Researcher: Which surface of the target does this nanobody cover? The target is a spore germination GerAC-like C-terminal domain-containing protein from Bacillus taeanensis, possibly just one domain of it.

Target sequence: MVKMLKFAGVAAFKDDKLAGFLNEKETQGLNWVIGDVKRRVLTMNSMLKDDKLISIEVIRANTQIEPRLEGDNLSFIIHVEEEGALVDQQSVNHLKAKSKKIVDYLRKVEEKNEELIEEEIKLAMAKVQGDIQADILGFGQALQKKSPEKWNEVKEKWEELFPNIDYEVKVTAKIIKTNLKKGTYQSKD

Starting nanobody: QVQLVESGGGLVQAGGSLRLSCAASGYTSSIYAMGWFRQAPGKEREGVAAMTIKSGRTLYADSVKGRFTISRDKGKNTVYLQMDSLKPEDTATYYCAAARTKRIVAAFEHWGQGTQVTVSS

Folding the sequences together gives this model.
């Protein structure tokens, strides 16, 4: 039987009403923001061999939504910390663990992974703020937790404000396993 | 635990109509919403229409509003997609899907095998 690694479809609700569909990339980005990333594999081009793909298996992901109050300005920072396993056997099979060349390669993979995660989050934010126009991400809940006073000021208008709320994405991605043929090793970090 | 079986696909000329059916079986008492998704070759799967089973609220993709109608049998776990004024762009494999969890974001976790709809010029 062929394994079916199918994308799951997602519909968003606003006040118990169906508000819109999310495509695969928008869903993946939403899962990053709400902290619900499990058994995810991210794929990118190898930076060592043309036309080859490498994959990162997500081991852990944590997300924090941080309200920022600077004077009258309200914005949010979406912090994502991801730890993954690199499954690229073709690109690194002949490199020794902790050599400078493999360390440099892994750092570049981590940076690219951060970019891909950020890109997915931005796609989800554009869909949620632009088309759905409903806080299905928990921004309001995070604000209420950090500043009940500010929440009380804006809660009656929150769904009107949310589509235009500024945000920033900060992603840290680390490769903690590489699945090399001579066994798995752990990063110091 | 939930099985979804689509039927009603086929070949139709542009401007024609088809009606898709999806029968749900197994542990169906917790199904909150059912819907239709489609995927053309080389494209991402996209939502077409969905409805909440208890309250009957509906959602349509912009590309099908006014041409497609989702409905259900009262008393059965069967949903339908009436597709009118079909266009070649509607050519795709159509999948029935079900969501169990009433959440702000409803993931459609149960899927049928798909039925092919082909619209010729």
């Amino acid at each position: 039987m062929v394994k079916m690694l199918k994308f799951a479809g997602v519909a968003a609700f606003k006040d118990d009403k169906l508000a819109g569909f999310l495509n695969e990339k928008e869903t993946q980005g939403l899962n990053w923001v709400i902290g619900d990333v499990k058994r995810r594999v991210l794929t990118m081009n190898s930076m060592l061999k043309d036309d080859k793909l490498i994959s990162i298996e997500v081991i852990r992901a944590n997300t924090q939504i941080e309200p920022r109050l600077e004077g009258d300005n309200l914005s949010f920072i979406i912090h994502v910390e991801e730890e993954g396993a690199l499954v690229d056997q073709q690109s690194v099979n002949h490199l020794k663990a902790k050599s400078k060349k493999i360390v440099d390669y892994l750092r570049k993979v981590e940076e690219k992974n951060e970019e891909l995660i950020e890109e997915e989050i931005k796609l989800a934010m554009a869909k949620v703020q632009g088309d759905i126009q409903a806080d299905i991400l928990g921004f309001g809940q995070a604000l209420q937790k950090k500043s009940p006073e500010k929440w009380n000021e804006v809660k009656e208008k929150w769904e009107e404000l949310f589509p235009n709320i500024d945000y920033e994405v900060k992603v840290t991605a680390k490769i903690i396993k590489t699945n090399l043929k001579k066994g798995t090793y752990q990063s110091k970090d | 635990q939930v099985q979804l079986v689509e039927s009603g696909g086929g070949l139709v000329q542009a401007g024609g109509s088809l009606r898709l059916s999806c029968a749900a079986s197994g542990y169906t008492s917790s199904i909150y919403a059912m819907g239709w998704f489609r995927q053309a070759p080389g494209k991402e799967r996209e939502g077409v229409a969905a409805m909440t089973i208890k309250s009957g609220r509906t959602l349509y993709a912009d590309s099908v509003k006014g041409r497609f109608t989702i409905s259900r049998d009262k008393g059965k776990n069967t949903v339908y997609l009436q597709m009118d004024s079909l266009k070649p762009e509607d050519t795709a494999t159509y999948y029935c899907a079900a969501a169990r969890t009433k959440r702000i974001v409803a993931a459609f976790e149960h899927w049928g095998q798909g039925t092919q709809v082909t619209v010729s010029s």

Modeller: It covers a largely hydrophobic patch of strands, with neighbouring loops and part of a helix. Its CDR3 loop forms backbone hydrogen bonds with target Gly9, Ala11 and Phe13, while CDR2 lies over target Leu18 and Phe21. All structures and binding effects here are computed, not measured. Numbering is sequential along each chain, with no antibody scheme.

Researcher: Does a trial with leucine in place of Tyr32 and phenylalanine in place of Ala107 in the binder favour binding?

Modeller: It favours predicted binding and becomes the template, the design on which further substitutions are made. In CDR3, Ala107 only grazes the target, whereas Phe107 rests against target Val10, Leu30 and Ile34, plausibly burying hydrophobic surface. In CDR1, Leu32 gives up tyrosine's contact with target Phe13. Neither substitution can be credited alone.

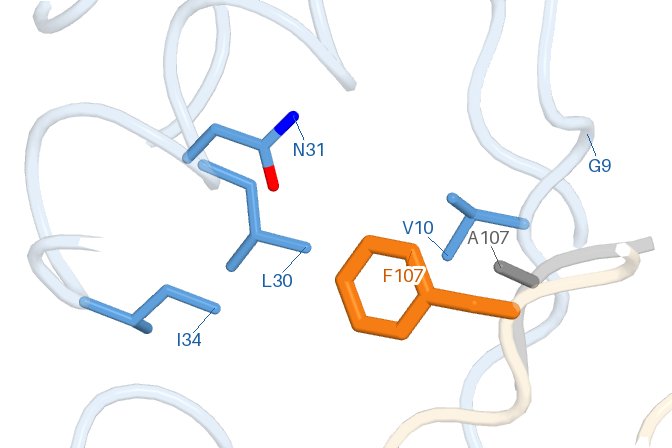
Phenylalanine in place of Ala107 near target Val10, Leu30 and Ile34, with the old side chain gray, the new orange and target residues blue. Each close-up shows one of several predicted models, with close polar atoms joined by dashes; the description keeps to bonds found in a majority of the models.

Researcher: Do lysine in place of Arg103 and valine in place of Ile104 improve on the template?

Modeller: No, predicted binding is on a par, so the template stays. In CDR3, Lys103 loses arginine's salt bridge to target Asp36, while Val104 still meets target Ile136. That bridge seems dispensable.

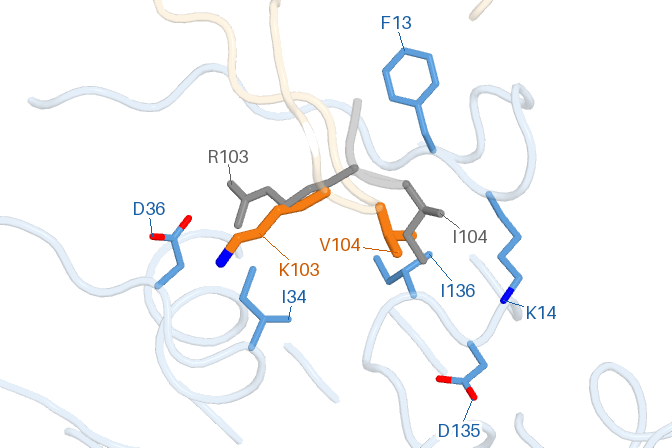
Lysine in place of Arg103 and valine in place of Ile104, near target Asp36 and Ile136.

Researcher: Would arginine in place of Leu59 and threonine in place of Ile104 be an improvement?

Modeller: No, a predicted setback. Leu59 in CDR2 covers target Leu18, Gly20 and Phe21, and Ile104 touches target Ile136. The variant cannot be placed reliably, perhaps because charged or polar groups suit these oily surfaces poorly.

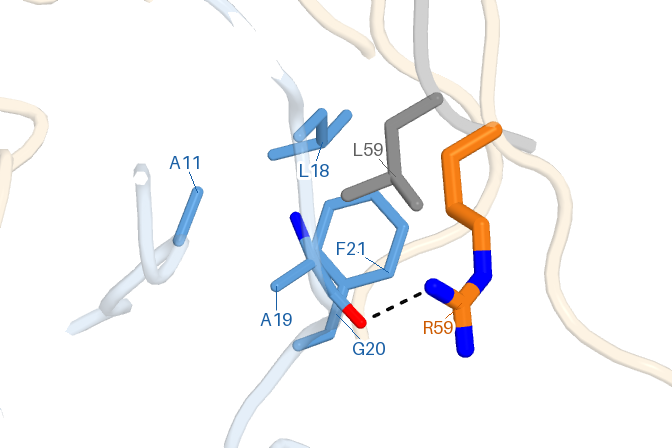
Arginine in place of Leu59, near target Leu18, Gly20 and Phe21.

Researcher: Is glycine in place of Ala33 an upgrade or a downgrade?

Modeller: A computed downgrade. This CDR1 alanine brushes target Phe13, and glycine makes no lasting contact. So small a loss explains little, though glycine may also loosen the loop.

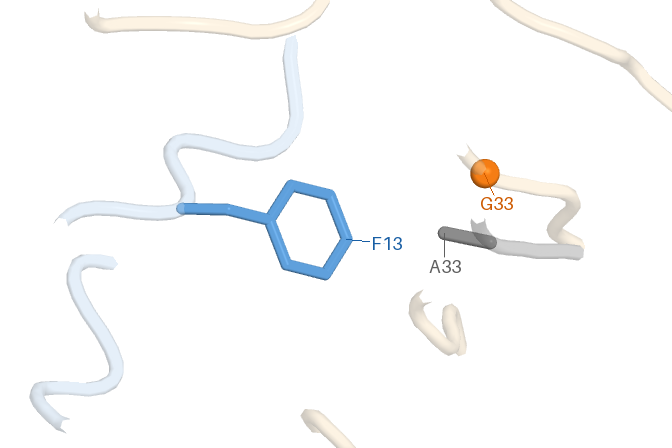
Glycine in place of Ala33, near target Phe13.

Researcher: With glycine in place of Thr52, would this be a poorer binder?

Modeller: Yes, a poorer one is predicted. Thr52 in CDR2 leans on target Phe13, whereas glycine only skims target Leu18. Removing the side chain probably leaves the aromatic ring less covered.

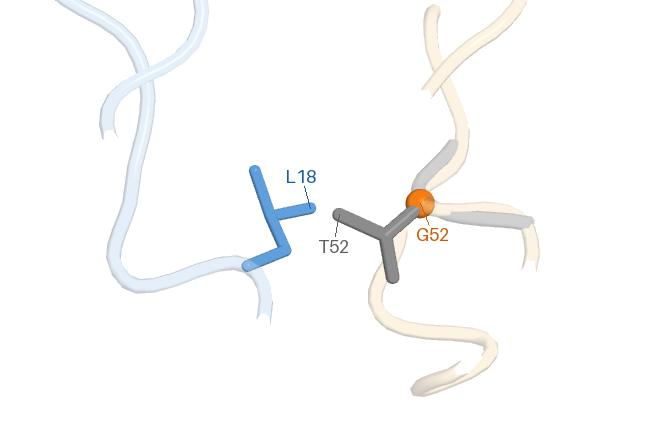
Glycine in place of Thr52 near target Leu18, with the old binder laid onto the new pose.

Researcher: Do tyrosine in place of Arg57 and phenylalanine in place of Glu109 favour or disfavour binding?

Modeller: Neither, by prediction. Arg57 in CDR2 touches target Asp16 and hydrogen-bonds to its backbone; tyrosine lies against target Lys17 instead. In CDR3, Phe109 reaches target Phe7, where glutamate has no steady partner. Gains and losses may cancel.

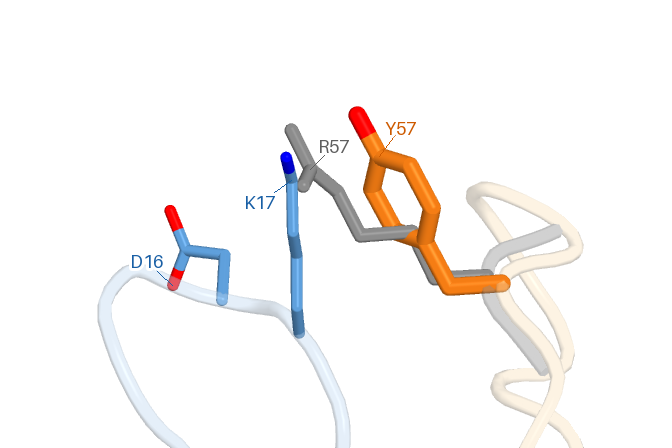
Tyrosine in place of Arg57, near target Asp16 and Lys17.

Researcher: Does histidine in place of Phe108 improve binding over the template?

Modeller: No, modelled binding declines. Phe108 in CDR3 sits over target Gly9 and Ala11, with a backbone hydrogen bond to the glycine. Histidine makes only glancing contacts, the binder shifts, and contacts with target Ile34 and Ile136 disappear. A nonpolar ring probably suits the flat surface over glycine better.

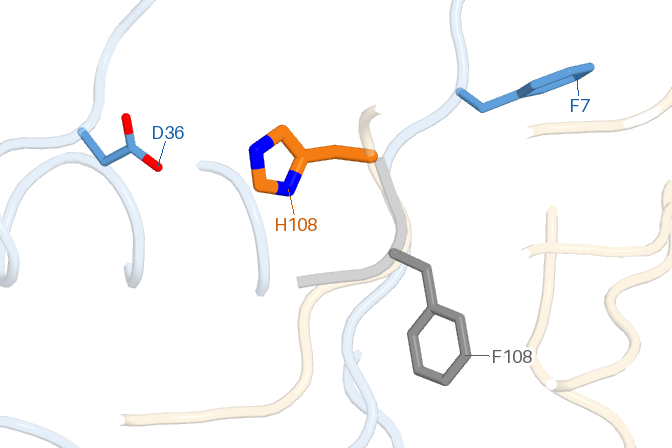
Histidine in place of Phe108 near target Phe7 and Asp36, with the old binder laid onto the new pose.

Researcher: Would tyrosine in place of Leu59 and leucine in place of Phe107 improve the design?

Modeller: No, a large predicted setback, with no dependable binding arrangement. Two hydrophobic contacts change together: Leu59 on target Leu18, Gly20 and Phe21, and Phe107 on target Val10, Leu30 and Ile34. Shape may matter as well as hydrophobicity, but either substitution could be responsible.

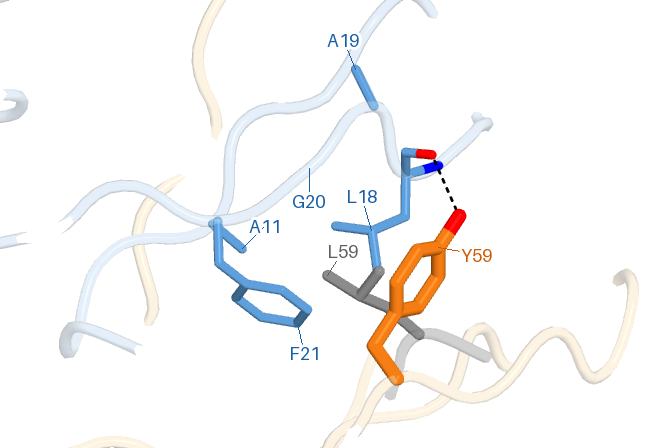
Tyrosine in place of Leu59, near target Leu18, Gly20 and Phe21.

Researcher: Are glycine in place of Ala106 and aspartate in place of Phe107 an upgrade or a downgrade?

Modeller: A predicted downgrade, and the variant's placement is uncertain. In the template, Ala106 touches target Phe13 and pairs with the backbone of target Ala11. Glycine may slacken that pairing, while aspartate would bring charge to Phe107's hydrophobic site.

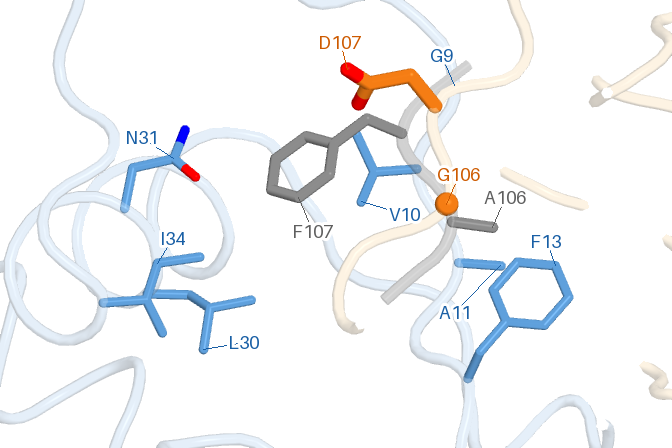
Glycine in place of Ala106 and aspartate in place of Phe107, near target Val10, Ala11 and Phe13.

Researcher: Would glutamine in place of Glu109 make a poorer binder?

Modeller: No, it is expected to be about as good. Neither side chain holds a steady target contact, so the charge here seems unimportant.

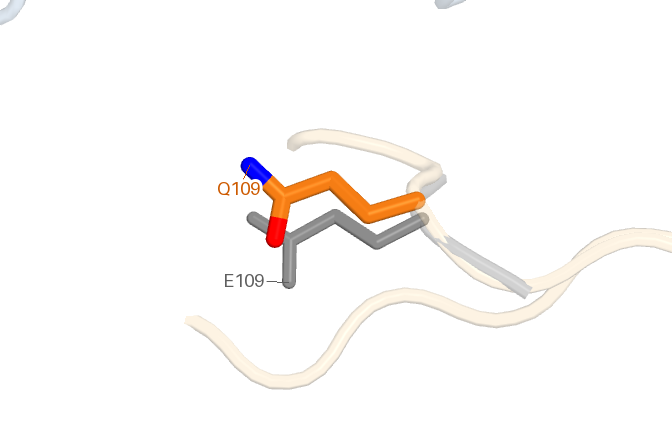
Glutamine in place of Glu109, with no target residue close enough to draw.

Researcher: Do phenylalanine in place of Met51 and tryptophan in place of Arg57 favour binding?

Modeller: They neither favour nor disfavour predicted binding. In CDR2, Phe51 just reaches target Leu18, where methionine has no stable contact. Trp57 trades target Asp16 for Lys17 and Leu18, hydrogen-bonding to the latter's backbone, apparently an even exchange.

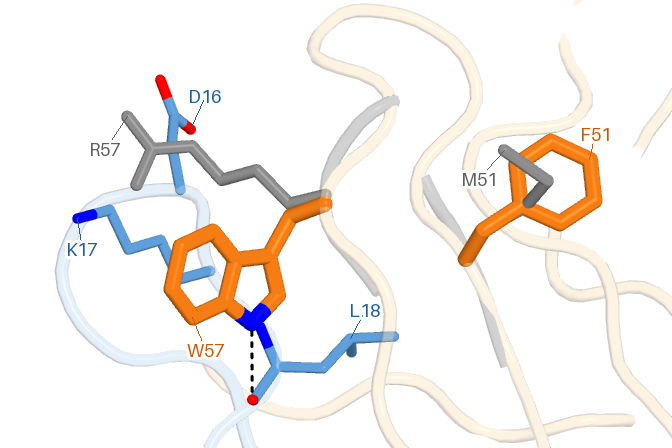
Phenylalanine in place of Met51 and tryptophan in place of Arg57, near target Asp16, Lys17 and Leu18.

Researcher: Does binding improve with isoleucine in place of Ser55 and leucine in place of Arg57?

Modeller: No, computed binding declines, and no trustworthy complex emerges. Both original CDR2 residues hydrogen-bond to target Asp16. Hydrocarbon side chains cannot do so, which may leave this polar edge unsatisfied.

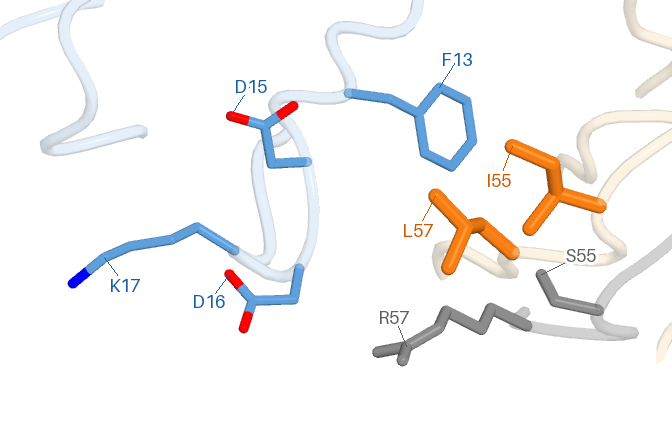
Isoleucine in place of Ser55 and leucine in place of Arg57, near target Asp16 and Lys17.

Researcher: Would tryptophan in place of Thr52 and valine in place of Leu59 be an improvement?

Modeller: No, a modelled setback. Trp52 touches target Phe13, as threonine does. Val59 keeps target Phe21 and gains Phe13, but loses Leu18 and Gly20. Valine's shorter reach or tryptophan's bulk could be the cost.

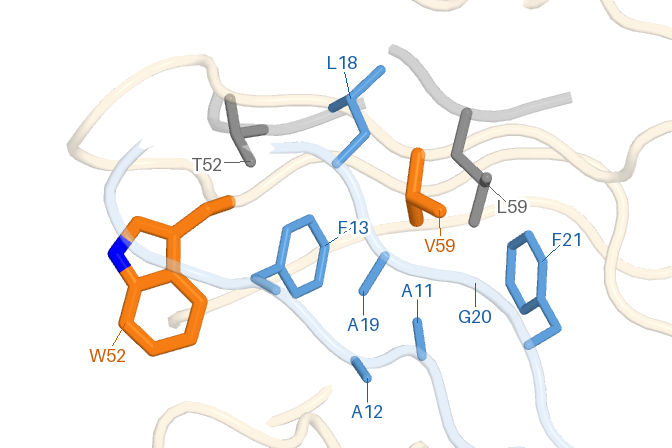
Tryptophan in place of Thr52 and valine in place of Leu59, near target Phe13, Leu18 and Phe21.

Researcher: Are phenylalanine in place of Leu32 and leucine in place of Ala106 an upgrade or a downgrade?

Modeller: A predicted upgrade, and both enter the template. Phe32 regains the contact with target Phe13 that Leu32 lacks. Leu106 keeps alanine's backbone bond to target Ala11 and sets a larger side chain against that same ring. Together they may bury it better, although binder Phe107 loses target Ile34.

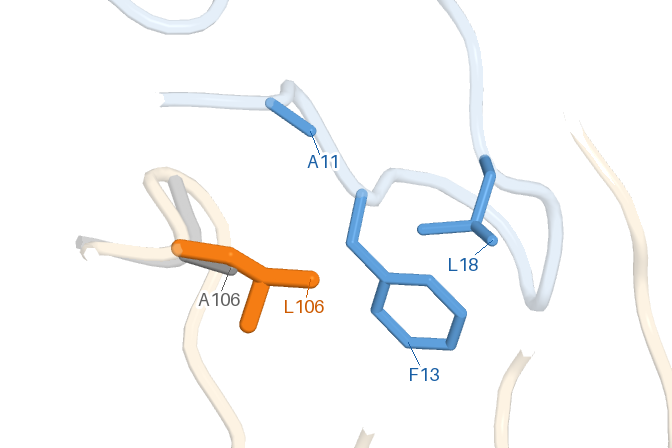
Leucine in place of Ala106, near target Ala11, Phe13 and Leu18.

Researcher: With glycine in place of Leu106 and leucine in place of Phe108, is the binder poorer?

Modeller: Yes, poorer by prediction. Gly106 keeps its backbone bond but loses target Phe13, and Leu108 moves to target Val10, giving up the bond to target Gly9. The binder shifts, and new contacts, including a salt bridge from Arg103 to target Asp36, apparently fail to compensate.

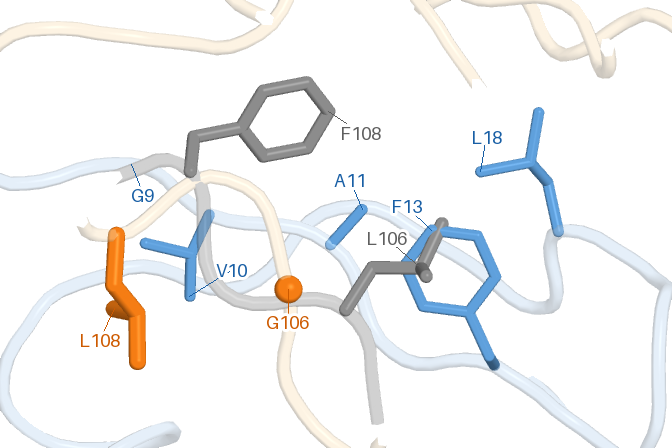
Glycine in place of Leu106 and leucine in place of Phe108 near target Gly9, Val10 and Phe13, with the old binder laid onto the new pose.

Researcher: Does proline in place of Ile104 favour or disfavour binding?

Modeller: It favours computed binding and joins the template. Proline retains the backbone bond to target Phe13 and the contact with target Ile136, while dropping target Lys14. The contacts do not explain the gain; proline may stiffen CDR3 in its bound shape.

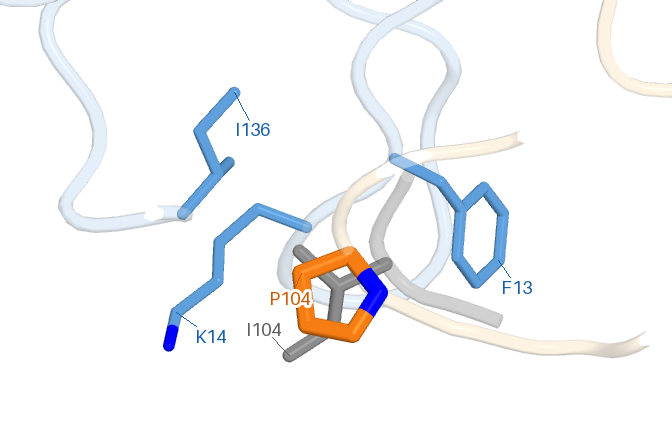
Proline in place of Ile104, near target Phe13, Lys14 and Ile136.

Researcher: Does leucine in place of Val105 improve on that template?

Modeller: No, predicted binding declines. Leucine adds target Ile34 to valine's contacts with target Leu30 and Ile136, but binder Arg57 no longer rests against target Asp16. The extra bulk in CDR3 may nudge the binder out of position.

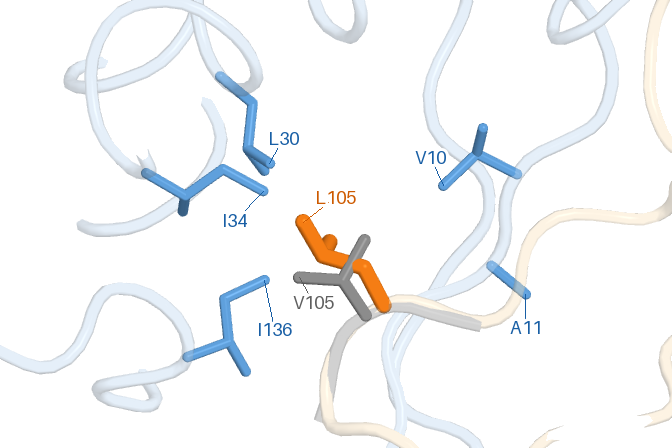
Leucine in place of Val105, near target Leu30, Ile34 and Ile136.

Researcher: Would aspartate in place of Glu109 be an improvement?

Modeller: No, the prediction is a lateral change, and the template stays. Neither acid engages the target steadily, so length probably matters little.

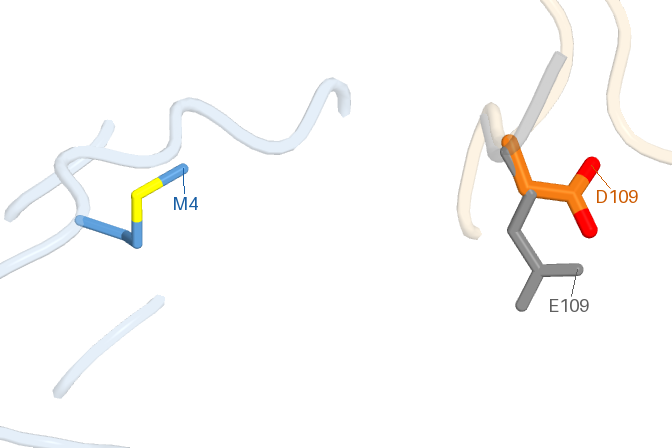
Aspartate in place of Glu109, near target Met4.

Researcher: Which design is best overall?

Modeller: The one carrying Phe32, Pro104, Leu106 and Phe107. It is predicted to bind far better than the starting nanobody, with a confidently modelled interface.

Final sequence: QVQLVESGGGLVQAGGSLRLSCAASGYTSSIFAMGWFRQAPGKEREGVAAMTIKSGRTLYADSVKGRFTISRDKGKNTVYLQMDSLKPEDTATYYCAAARTKRPVLFFEHWGQGTQVTVSS

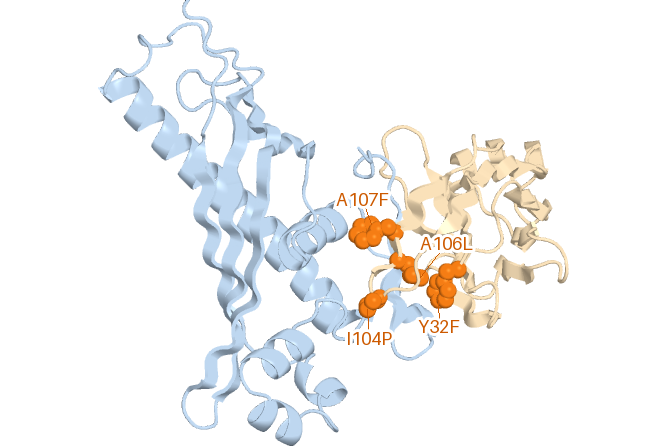
The final complex, with the target pale blue, the binder pale orange and side chains that differ from the start as orange spheres.

Researcher: What does this target want from a binder?

Modeller: The predictions favour a CDR3 that pairs its backbone with target Gly9, Ala11 and Phe13 and carries well-fitted hydrophobic side chains: proline at 104, compact valine at 105, leucine at 106, and phenylalanines at 107 and 108. They also favour binder Phe32 and Thr52 around target Phe13, binder Leu59 over target Leu18 and Phe21, and hydrogen-bonding groups near target Asp16. Several of these preferences rest on paired substitutions.

Binder position 109 is tolerant, and 57 appears to accept aromatic residues. The predictions argue against glycine at 33 or 52, histidine at 108 and leucine at 105. Less certainly, they discourage glycine at 106 and replacing Leu59 or Phe107.